Reading an antibody interface on a MerR-type domain, one substitution at a time

One tyrosine gives this site its character. It sits on a helix of the target with an arginine and two lysines close by, so a binder has to offer that stretch both something to pack on the ring and something to answer the positive charge. A short way across the surface the character flips, and two neighboring glutamates call for the opposite. The target is the HTH merR-type domain-containing protein from Lacticaseibacillus nasuensis, and the binder is an antibody Fv, with one heavy and one light variable domain. MerR-type domains are best known as DNA-binding modules of bacterial regulators.

Target sequence: MDRRFTEKLQDLDLSMGIGETSRVTGASQAQIRYWEKKGIITSFRREDGGNKRFNLNNVATIIFVQTMVEEGYTLAKAAALARQRLAQHDVIKHFIRERLQEYDETGTGVRANLGPLANDPGYDVVATIGEHVTIEKVKRAQEKG

Starting antibody, heavy and light chains: VH: EVQLLESGGGLVQPGGSLRLSCAASGFTFSKHAMSWVRQAPGKGLEWVSAISGKGDITYYADSVKGRFTISRDNSKNTLYLQMNSLRAEDTAVYYCAKYDVGLDYWGQGTLVTVSS VL: DIQMTQSPSSLSASVGDRVTITCRASQSIEDDLNWYQQKPGKAPKLLIYAADMLQSGVPSRFSGSGSGTDFTLTISSLQPEDFATYYCQQFLDEYQITFGQGTKVEIK

Backbone model:
Amino acid sequence: MDRRFTEKLQDLDLSMGIGETSRVTGASQAQIRYWEKKGIITSFRREDGGNKRFNLNNVATIIFVQTMVEEGYTLAKAAALARQRLAQHDVIKHFIRERLQEYDETGTGVRANLGPLANDPGYDVVATIGEHVTIEKVKRAQEKG
Amino acid sequence: EVQLLESGGGLVQPGGSLRLSCAASGFTFSKHAMSWVRQAPGKGLEWVSAISGKGDITYYADSVKGRFTISRDNSKNTLYLQMNSLRAEDTAVYYCAKYDVGLDYWGQGTLVTVSS
Amino acid sequence: DIQMTQSPSSLSASVGDRVTITCRASQSIEDDLNWYQQKPGKAPKLLIYAADMLQSGVPSRFSGSGSGTDFTLTISSLQPEDFATYYCQQFLDEYQITFGQGTKVEIK
């Protein structure tokens, strides 16, 4: 799958109106508007100025906050946990985007090449992902695909 | 439509016990905190107790702590209030209310009268 | 405990009048204040949430304002069906709930 195909998928505007957001998440429209007023989520409008839209991150945040509130967290604490989770995901996404270069299935699991070591540039970091994850320093192969 | 129906009210002597029930329908019960709110005759609203959607976190007004126990059975869509050591000042209409952004739906109430 | 004080305790007004009810919290509750309407013999009805958000199905003549400690419910043009008692309610934490003592609105 080439990089341009993946970039086009990432550019898709996957959003829904408040009604669909309410149905999908189970949160009431009043609850969604309240959480927007509190800054927990941020809606947008398409450039033609239509109704409010909620992207997939908004939907995920709504589900997360609702779950935490159901478990008895205050809204303030649930919102803080949601922000922390999004920040952690952004860091993890950056790491994966920067480091994951190759991803191969093996007979024992998945082999992921995470790229070169900074202080030993002739070697790559390779993870073998099965029931457990092991990480090895592997001399860089000059293999052809 | 959201419906809340309280039951179990009645006349009880001081020191007695009573268990209120609230049957819920028209919404996903387990996703919402629930409250009991009471109103003595001719008086204002007084919050009594609240319970989280999962049911593992409970809160009580100081006036009822140690005497009242809120609980829920999410498999039966039912909220409960166990009232022990009842006093004359507990005489009120007891409302079951659903929390959303406030108490957005209320039952019609059940009367509890504590009298000799 | 957060104390909620409503003013006035009662008021009389004519149909068409602008009516204002105030609610004061003993400490800041940001905008975590709701308004309820209760008619005799009926359960309360949520009117305003989060200080200024109108609940679905509530007429637009009702509005709320304020933040921090001072809050206002306004009825822009009083109607005969607005004859009721109004309560404010704080919920700084969703489970720390206090009602004001109520304001009775009577038609003159």
């Amino acid at each position: 799958m080439d990089r341009r195909f993946t970039e086009k998928l990432q550019d898709l505007d996957l959003s829904m109106g408040i009604g669909e957001t309410s149905r999908v998440t189970g949160a009431s429209q009043a609850q969604i508007r309240y959480w927007e007023k509190k800054g927990i989520i941020t809606s947008f409008r398409r450039e033609d100025g239509g109704n409010k839209r909620f992207n997939l991150n908004n939907v995920a945040t709504i589900i997360f906050v609702q779950t935490m509130v159901e478990e008895g967290y205050t809204l303030a604490k649930a919102a803080a946990l949601a922000r922390q989770r999004l920040a952690q995901h952004d860091v993890i996404k950056h790491f994966i985007r920067e480091r994951l270069q190759e991803y191969d299935e093996t007979g024992t699991g998945v082999r992921a090449n995470l790229g070169p070591l900074a202080n030993d540039p002739g070697y790559d970091v390779v993870a073998t992902i099965g029931e457990h994850v092991t990480i090895e320093k592997v001399k860089r192969a000059q293999e052809k695909g | 439509e959201v419906q809340l129906l309280e039951s179990g009210g009645g006349l009880v002597q001081p020191g007695g016990s009573l268990r209120l029930s609230c049957a819920a329908s028209g919404f996903t019960f387990s996703k919402h905190a629930m409250s009991w709110v009471r109103q003595a005759p001719g008086k204002g609203l007084e919050w009594v107790s609240a319970i989280s959607g999962k049911g593992d976190i409970t809160y009580y007004a100081d006036s009822v702590k140690g005497r009242f126990t809120i609980s829920r059975d999410n498999s039966k869509n039912t909220l409960y209030l166990q009232m022990n050591s009842l006093r004359a000042e507990d005489t009120a209409v007891y409302y079951c209310a659903k929390y959303d952004v406030g108490l957005d739906y209320w039952g019609q109430g059940t009367l509890v009268t504590v009298s000799s | 405990d957060i104390q909620m004080t409503q003013s006035p305790s009662s008021l009389s007004a004519s149909v068409g009048d602008r009516v204002t009810i105030t609610c004061r919290a003993s400490q800041s509750i940001e905008d975590d204040l709701n308004w309820y309407q209760q008619k005799p013999g009926k359960a309360p009805k949520l009117l305003i949430y989060a200080a200024d958000m109108l609940q679905s199905g509530v007429p637009s003549r009702f509005s709320g304002s304020g933040s921090g400690t001072d809050f206002t419910l306004t009825i822009s043009s009083l109607q005969p069906e607005d004859f009721a008692t109004y309560y404010c309610q704080q919920f700084l934490d969703e489970y720390q709930i206090t009602f004001g003592q109520g304001t009775k609105v009577e038609i003159k």

Numbering runs sequentially along each chain, so it will not always match standard antibody schemes. The tyrosine is Y34, its basic neighbors are R33, K37 and K38, and the glutamates are E70 and E71. At the start, the light chain covers the basic side: E30, D31, D32 and D52 form salt bridges with the lysines, while Y49 packs on A30. The heavy chain faces the acidic side with K31 and K54, and its V101 sits against A30, Q31 and Y34.

Structures and outcomes alike are computed, not measured: a structure prediction model expects these effects, and real binding may differ. Each mutant is compared with the current lead, which changes only when a mutant is predicted to do better.

1. Heavy K31 lies in CDR-H1 and packs on target E70. The predicted affinity conferred by heavy K31R exceeds that of the starting antibody, so R31 enters the current lead. The new arginine still packs on E70, now with a salt bridge, and its side chain also hydrogen-bonds to the backbone of T25. Light Y95 gains a hydrogen bond to the backbone of V69 as well. A likely reason is that arginine keeps lysine's positive charge but has more hydrogen-bonding groups to share between neighbors.

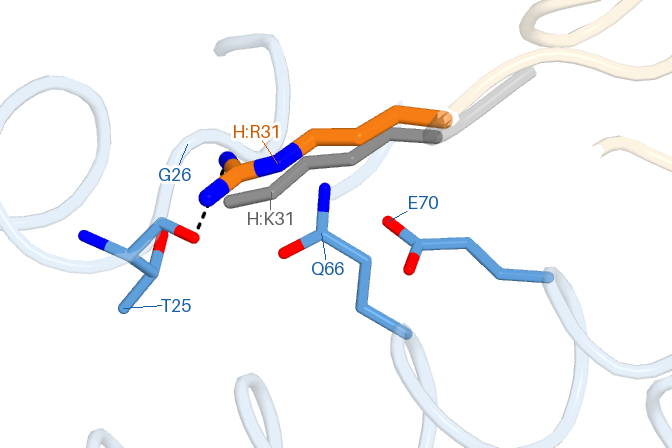
Heavy K31R beside target residues T25, G26, Q66 and E70, with the old side chain in gray, the new one in orange and the target in blue. Here and below, any dashes link polar atoms that lie close in one sampled model; only those that persist from model to model count as bonds in the text.

2. Heavy G53, in CDR-H2, has only a marginal contact with E70 in the current lead. With heavy G53A, binding is predicted to come out about equal to the lead's, and the glycine stays for now. Alanine's methyl group does pack on E70, where glycine had no side chain to offer. That small contact is probably too modest to shift the prediction by itself.

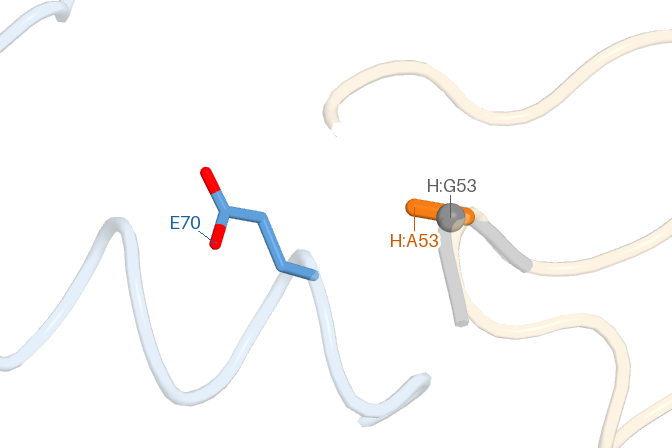
Heavy G53A beside target residue E70.

3. Next door in CDR-H2, heavy S52 lightly grazes E70 and G72. Swapping in heavy S52T is predicted to leave the antibody a weaker binder of the target, and the lead is unchanged. Threonine keeps no steady contact with the target, and two neighbors suffer: R31 loses its hydrogen bond to the T25 backbone, and K54 loses its backbone-to-backbone hydrogen bond with E70. Threonine is serine plus a methyl group, so the extra bulk may be disturbing a closely fitted loop.

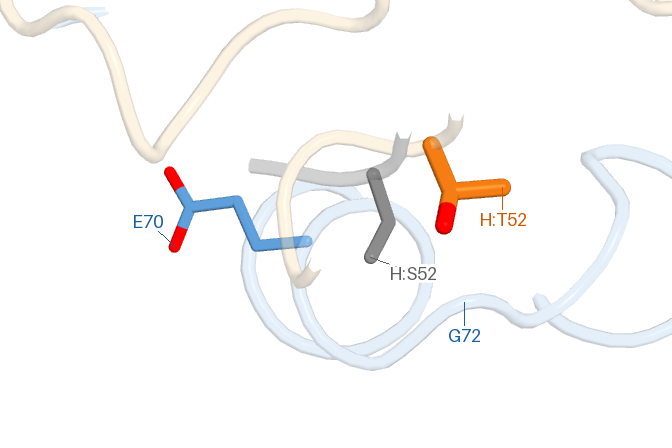
Heavy S52T beside target residues E70 and G72.

4. Heavy V101 sits in CDR-H3, packed against A30, Q31 and Y34. Honestly, the heavy V101L mutant looks like a large step backward in the predictions, and valine stays. The model cannot place the leucine with any confidence, so there are no new contacts to compare with the old ones. Leucine is just as greasy as valine but larger, which suggests that size, not polarity, is the problem.

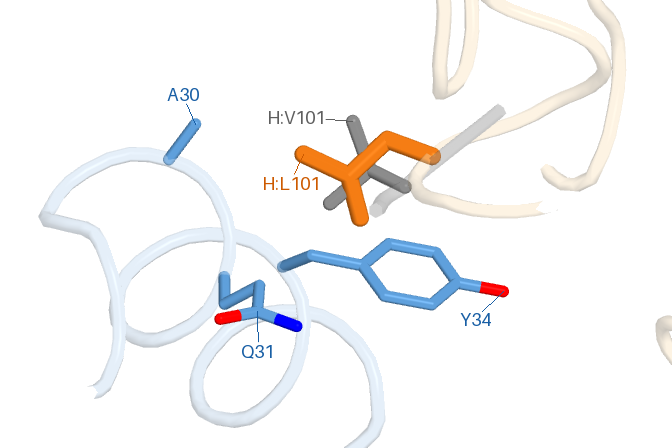
Heavy V101L beside target residues A30, Q31 and Y34.

5. This mutant pairs two light-chain substitutions, D32S in CDR-L1 and A50I in CDR-L2. The predicted affinity conferred by D32S with A50I trails the lead's by a wide margin, and neither is kept. Before the change, D32 hydrogen-bonds to Y34 and forms a salt bridge with K38, while A50 packs on Y34 and its backbone hydrogen-bonds to K37. Neither replacement is placed reliably. Serine gives up the negative charge and isoleucine adds bulk, and either could hurt, but the pair cannot say which matters more.

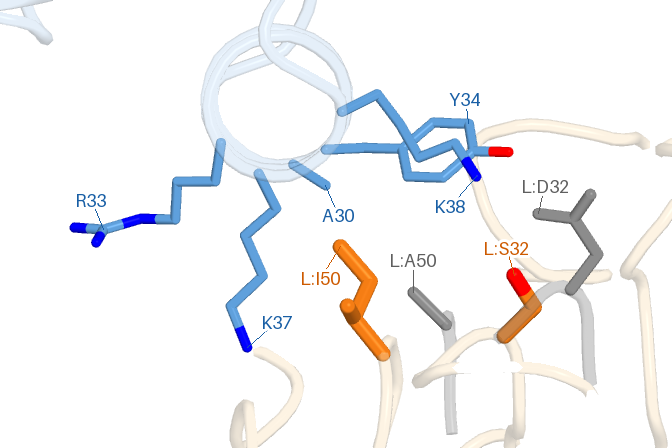
Light A50I and D32S beside target residues A30, R33, Y34, K37 and K38.

6. Another light-chain pair follows: E30Y in CDR-L1 and F91T in CDR-L3. With E30Y and F91T together, binding is predicted to come out weaker than for the current lead, which stands. E30 had a salt bridge with K38, and F91 touched Y34 only lightly. Both new side chains are left without a dependable position. Tyrosine cannot replace glutamate's charge opposite a lysine, and threonine lacks phenylalanine's ring, so both losses are plausible contributors and the blame stays shared.

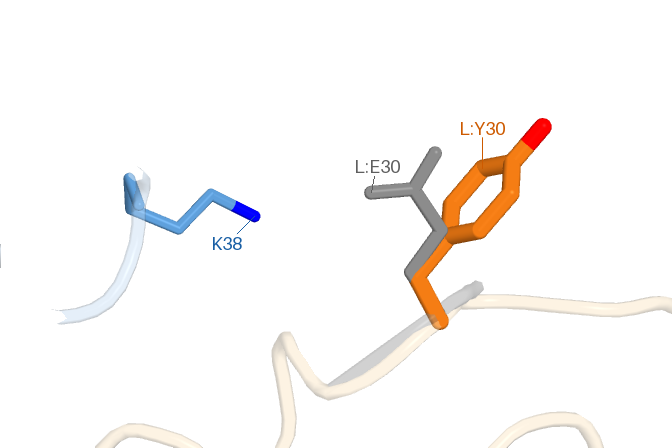
Light E30Y beside target residue K38.

7. Here heavy G53A returns, joined by heavy Y99K in CDR-H3. Swapping in the two together is predicted to leave the antibody a stronger binder of the target, so both A53 and K99 enter the lead. A53 packs on E70 as it did before, while position 99 has no steady target contact with either tyrosine or lysine. Light D93 even loses its packing on T74. Since G53A alone made no clear difference against this same lead, the gain seems to need Y99K, alone or in combination, but the contacts do not show why.

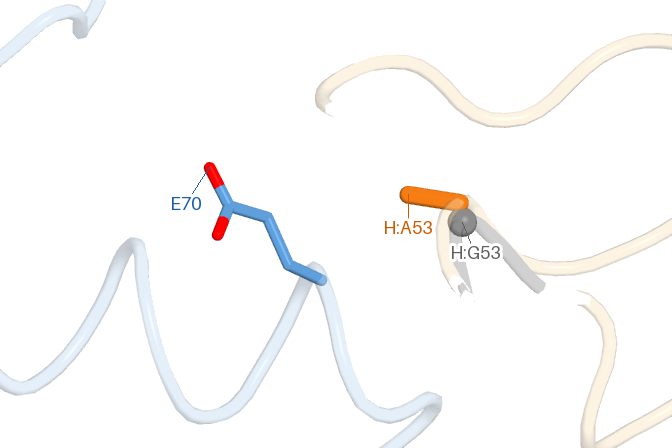
Heavy G53A, one of the two substitutions in this mutant, beside target residue E70.

8. Light E94, in CDR-L3, packs on T74 and L75, and its side chain hydrogen-bonds to the backbone of L75. Honestly, the light E94W mutant looks like a wash in the predictions, and glutamate stays. Tryptophan makes only slight contact with V69 and G72. Its neighbor D93 steps in, packing on T74 and hydrogen-bonding to the L75 backbone, but F91 loses its packing on Y34 and K54 its backbone hydrogen bond with E70. The gains and losses may simply offset one another.

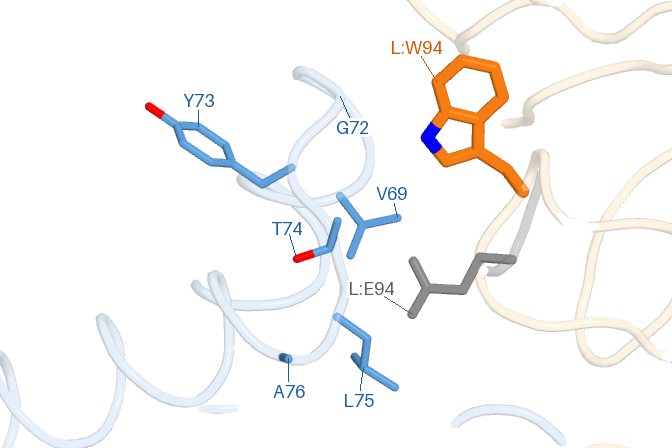
Light E94W beside target residues V69, G72, Y73, T74, L75 and A76.

9. Back in CDR-H3, heavy V101 meets a much larger, aromatic replacement. The predicted affinity conferred by heavy V101W falls far short of the current lead's, and valine remains. V101 had packed on A30, Q31 and Y34; the tryptophan has no reliably predicted position. Together with the leucine result, this points to limited room here, whether the added bulk is aliphatic or aromatic.

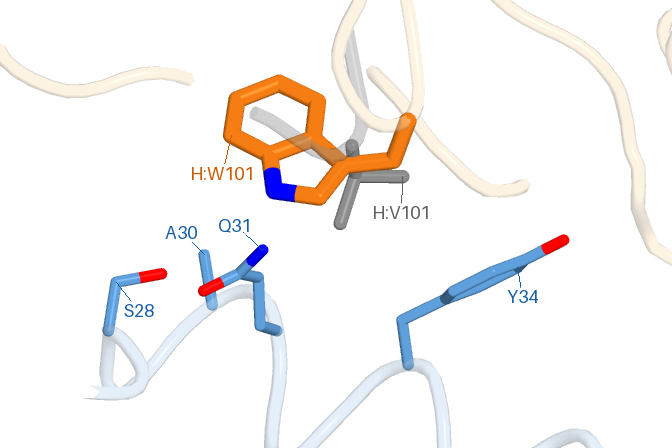
Heavy V101W beside target residues S28, A30, Q31 and Y34.

10. Light M53, in CDR-L2, packs on R33 and K37. With light M53F, binding is predicted to come out stronger than for the lead, and F53 joins it. The phenylalanine packs on the same two residues, and light D32 now packs on Y34 too. Aromatic rings often sit well against positively charged side chains, which may be why a ring improves on methionine's flexible chain without finding any new partner.

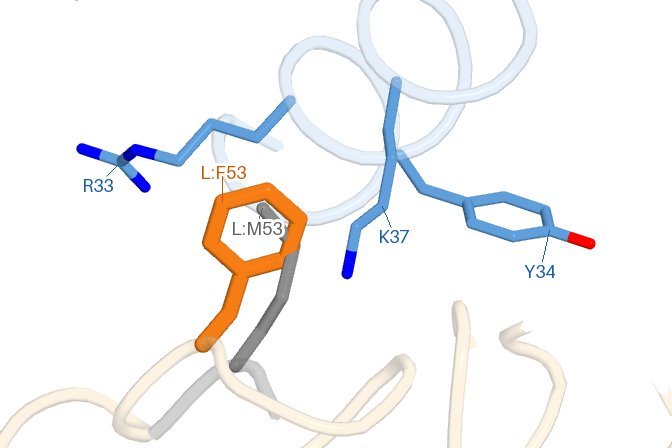
Light M53F beside target residues R33, Y34 and K37.

11. Light F91, in CDR-L3, now packs on Y34. Swapping in light F91L is predicted to leave the antibody a weaker binder of the target, so phenylalanine stays. Leucine has no steady contact with the target, and D32 loses its packing on Y34. Heavy D100 gains a hydrogen bond to Q31, which evidently does not compensate in the model. Leucine is greasy but has no ring, so the aromatic face is probably what counts against Y34.

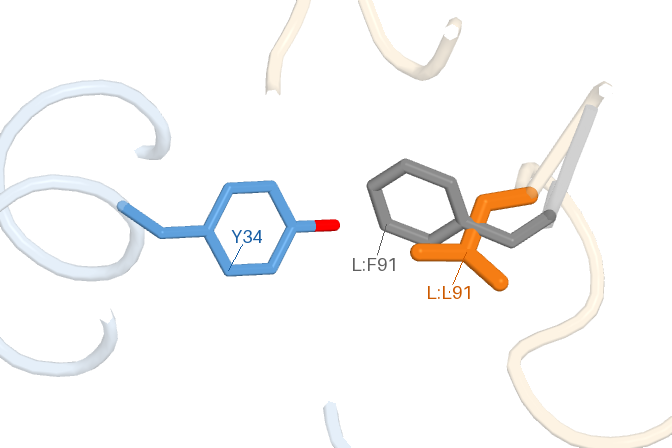
Light F91L beside target residue Y34.

12. Light A50, in CDR-L2, packs on Y34 while its backbone hydrogen-bonds to K37. Honestly, the light A50S mutant looks like a wash on the predictions, and alanine is retained. Serine keeps both contacts and adds a further hydrogen bond to K37, but D32 loses its packing on Y34. Serine is only slightly larger than alanine, which probably explains why the position tolerates it.

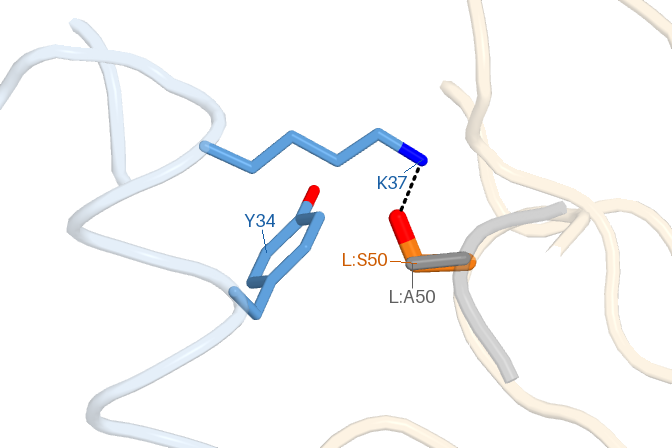
Light A50S beside target residues Y34 and K37.

13. Light D31, in CDR-L1, packs on K37. The predicted affinity conferred by light D31Y about equals that of the current lead, which stays as it was. Tyrosine reaches further, packing on Y34, K37 and K38, and its side chain hydrogen-bonds to the backbone of K37. It also gives up a negative charge beside two lysines, and that cost may cancel the wider contact.

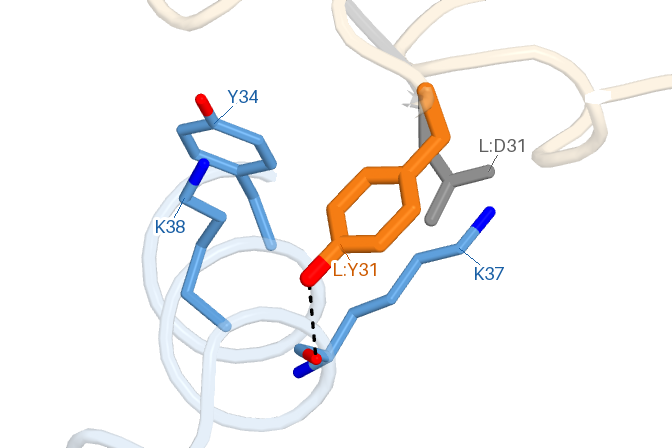
Light D31Y beside target residues Y34, K37 and K38.

14. Light Y49 belongs to the framework, not a CDR, yet it packs on A30. With light Y49K, binding is predicted to come out far weaker than for the current lead, and tyrosine stays. Lysine hardly touches A30. Y95 gains a hydrogen bond to the backbone of V69, but that does not rescue the prediction. The simplest reading is that the ring supplied packing that lysine's charged chain does not.

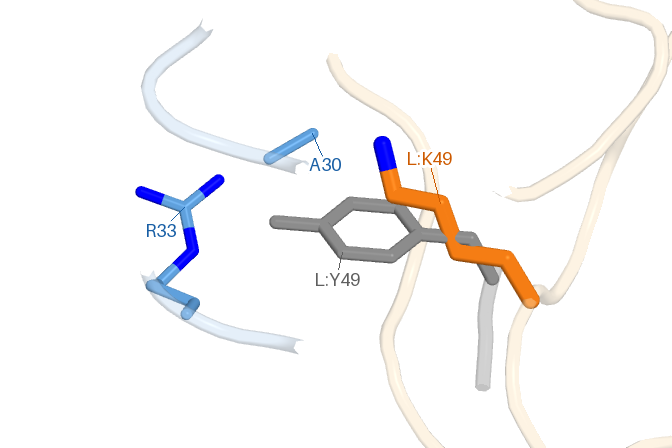
Light Y49K beside target residues A30 and R33.

15. Heavy D100, in CDR-H3, hydrogen-bonds to S28. Swapping in heavy D100I is predicted to leave the antibody a much weaker binder of the target, so aspartate is kept. Isoleucine packs on Q31 but cannot make the polar contact with S28. Heavy V101 and light D32 both lose their packing on Y34. The likely lesson is that a greasy side chain cannot stand in for a polar one here.

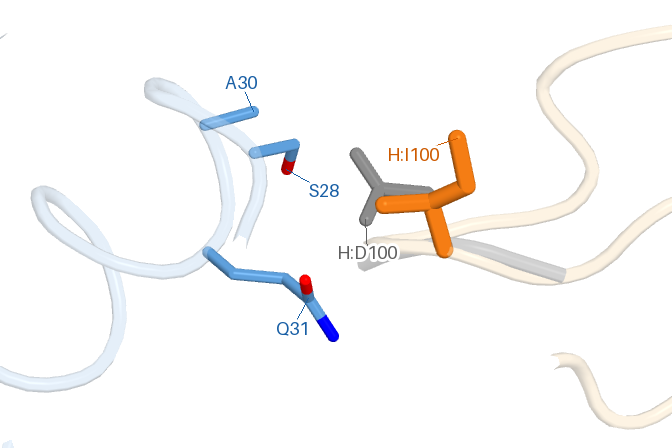
Heavy D100I beside target residues S28, A30 and Q31.

16. Light Y49 is tested again, this time with an acidic side chain. Honestly, the light Y49D mutant looks like a step backward in the predictions, and the lead keeps its tyrosine. Aspartate, like lysine, makes only slight contact with A30, although heavy K54 gains packing on E70. Lysine and aspartate carry opposite charges and both fall short, so the shared loss of the aromatic ring is the better explanation.

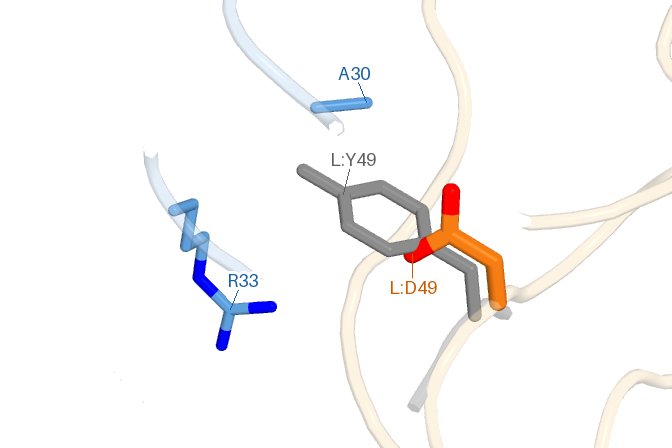
Light Y49D beside target residues A30 and R33.

The overall best is therefore the lead set by light M53F, which carries heavy K31R, G53A and Y99K along with it. It is predicted to be a far stronger binder than the starting antibody, though the model is only moderately confident in the interface.

Final antibody, heavy and light chains: VH: EVQLLESGGGLVQPGGSLRLSCAASGFTFSRHAMSWVRQAPGKGLEWVSAISAKGDITYYADSVKGRFTISRDNSKNTLYLQMNSLRAEDTAVYYCAKKDVGLDYWGQGTLVTVSS VL: DIQMTQSPSSLSASVGDRVTITCRASQSIEDDLNWYQQKPGKAPKLLIYAADFLQSGVPSRFSGSGSGTDFTLTISSLQPEDFATYYCQQFLDEYQITFGQGTKVEIK

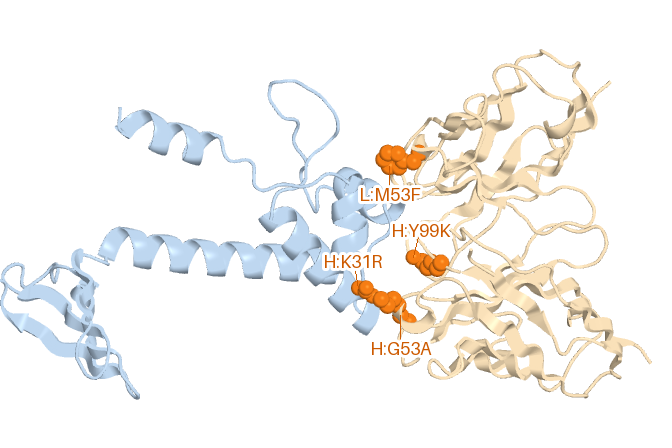
The whole final complex, with the target in pale blue, the antibody in pale orange, and the side chains that differ from the start shown as orange spheres.

What does this target want from a binder? Around Y34, the predictions favor a close, mostly aromatic fit. Light position 91 should keep phenylalanine, since leucine is predicted to be worse, and light 49 should keep tyrosine, since neither charge replaces it. Heavy 101 wants a side chain no bigger than valine; leucine and tryptophan both fare far worse. Light 50 accepts alanine or serine, while isoleucine remains in doubt because it was tried only alongside D32S.

On the basic side, light 53 favors a ring against R33 and K37. Acidic residues at light 30, 32 and 52 answer the lysines in the final model. Keeping them is sensible, but 30 and 32 were changed only in pairs and 52 never was. Light 31 is more forgiving, with aspartate and tyrosine predicted to be equivalent.

On the acidic side, heavy 31 favors arginine, which reaches both E70 and the T25 backbone. Heavy 52 should stay serine, and heavy 53 takes glycine or alanine about equally. Heavy 100 needs its polar aspartate near S28. Lysine at heavy 99 came with a predicted gain, but only together with G53A and without a contact to explain it. Above all, the predictions advise against adding bulk at heavy 101, removing the ring at light 49 or 91, and putting a greasy side chain at heavy 100.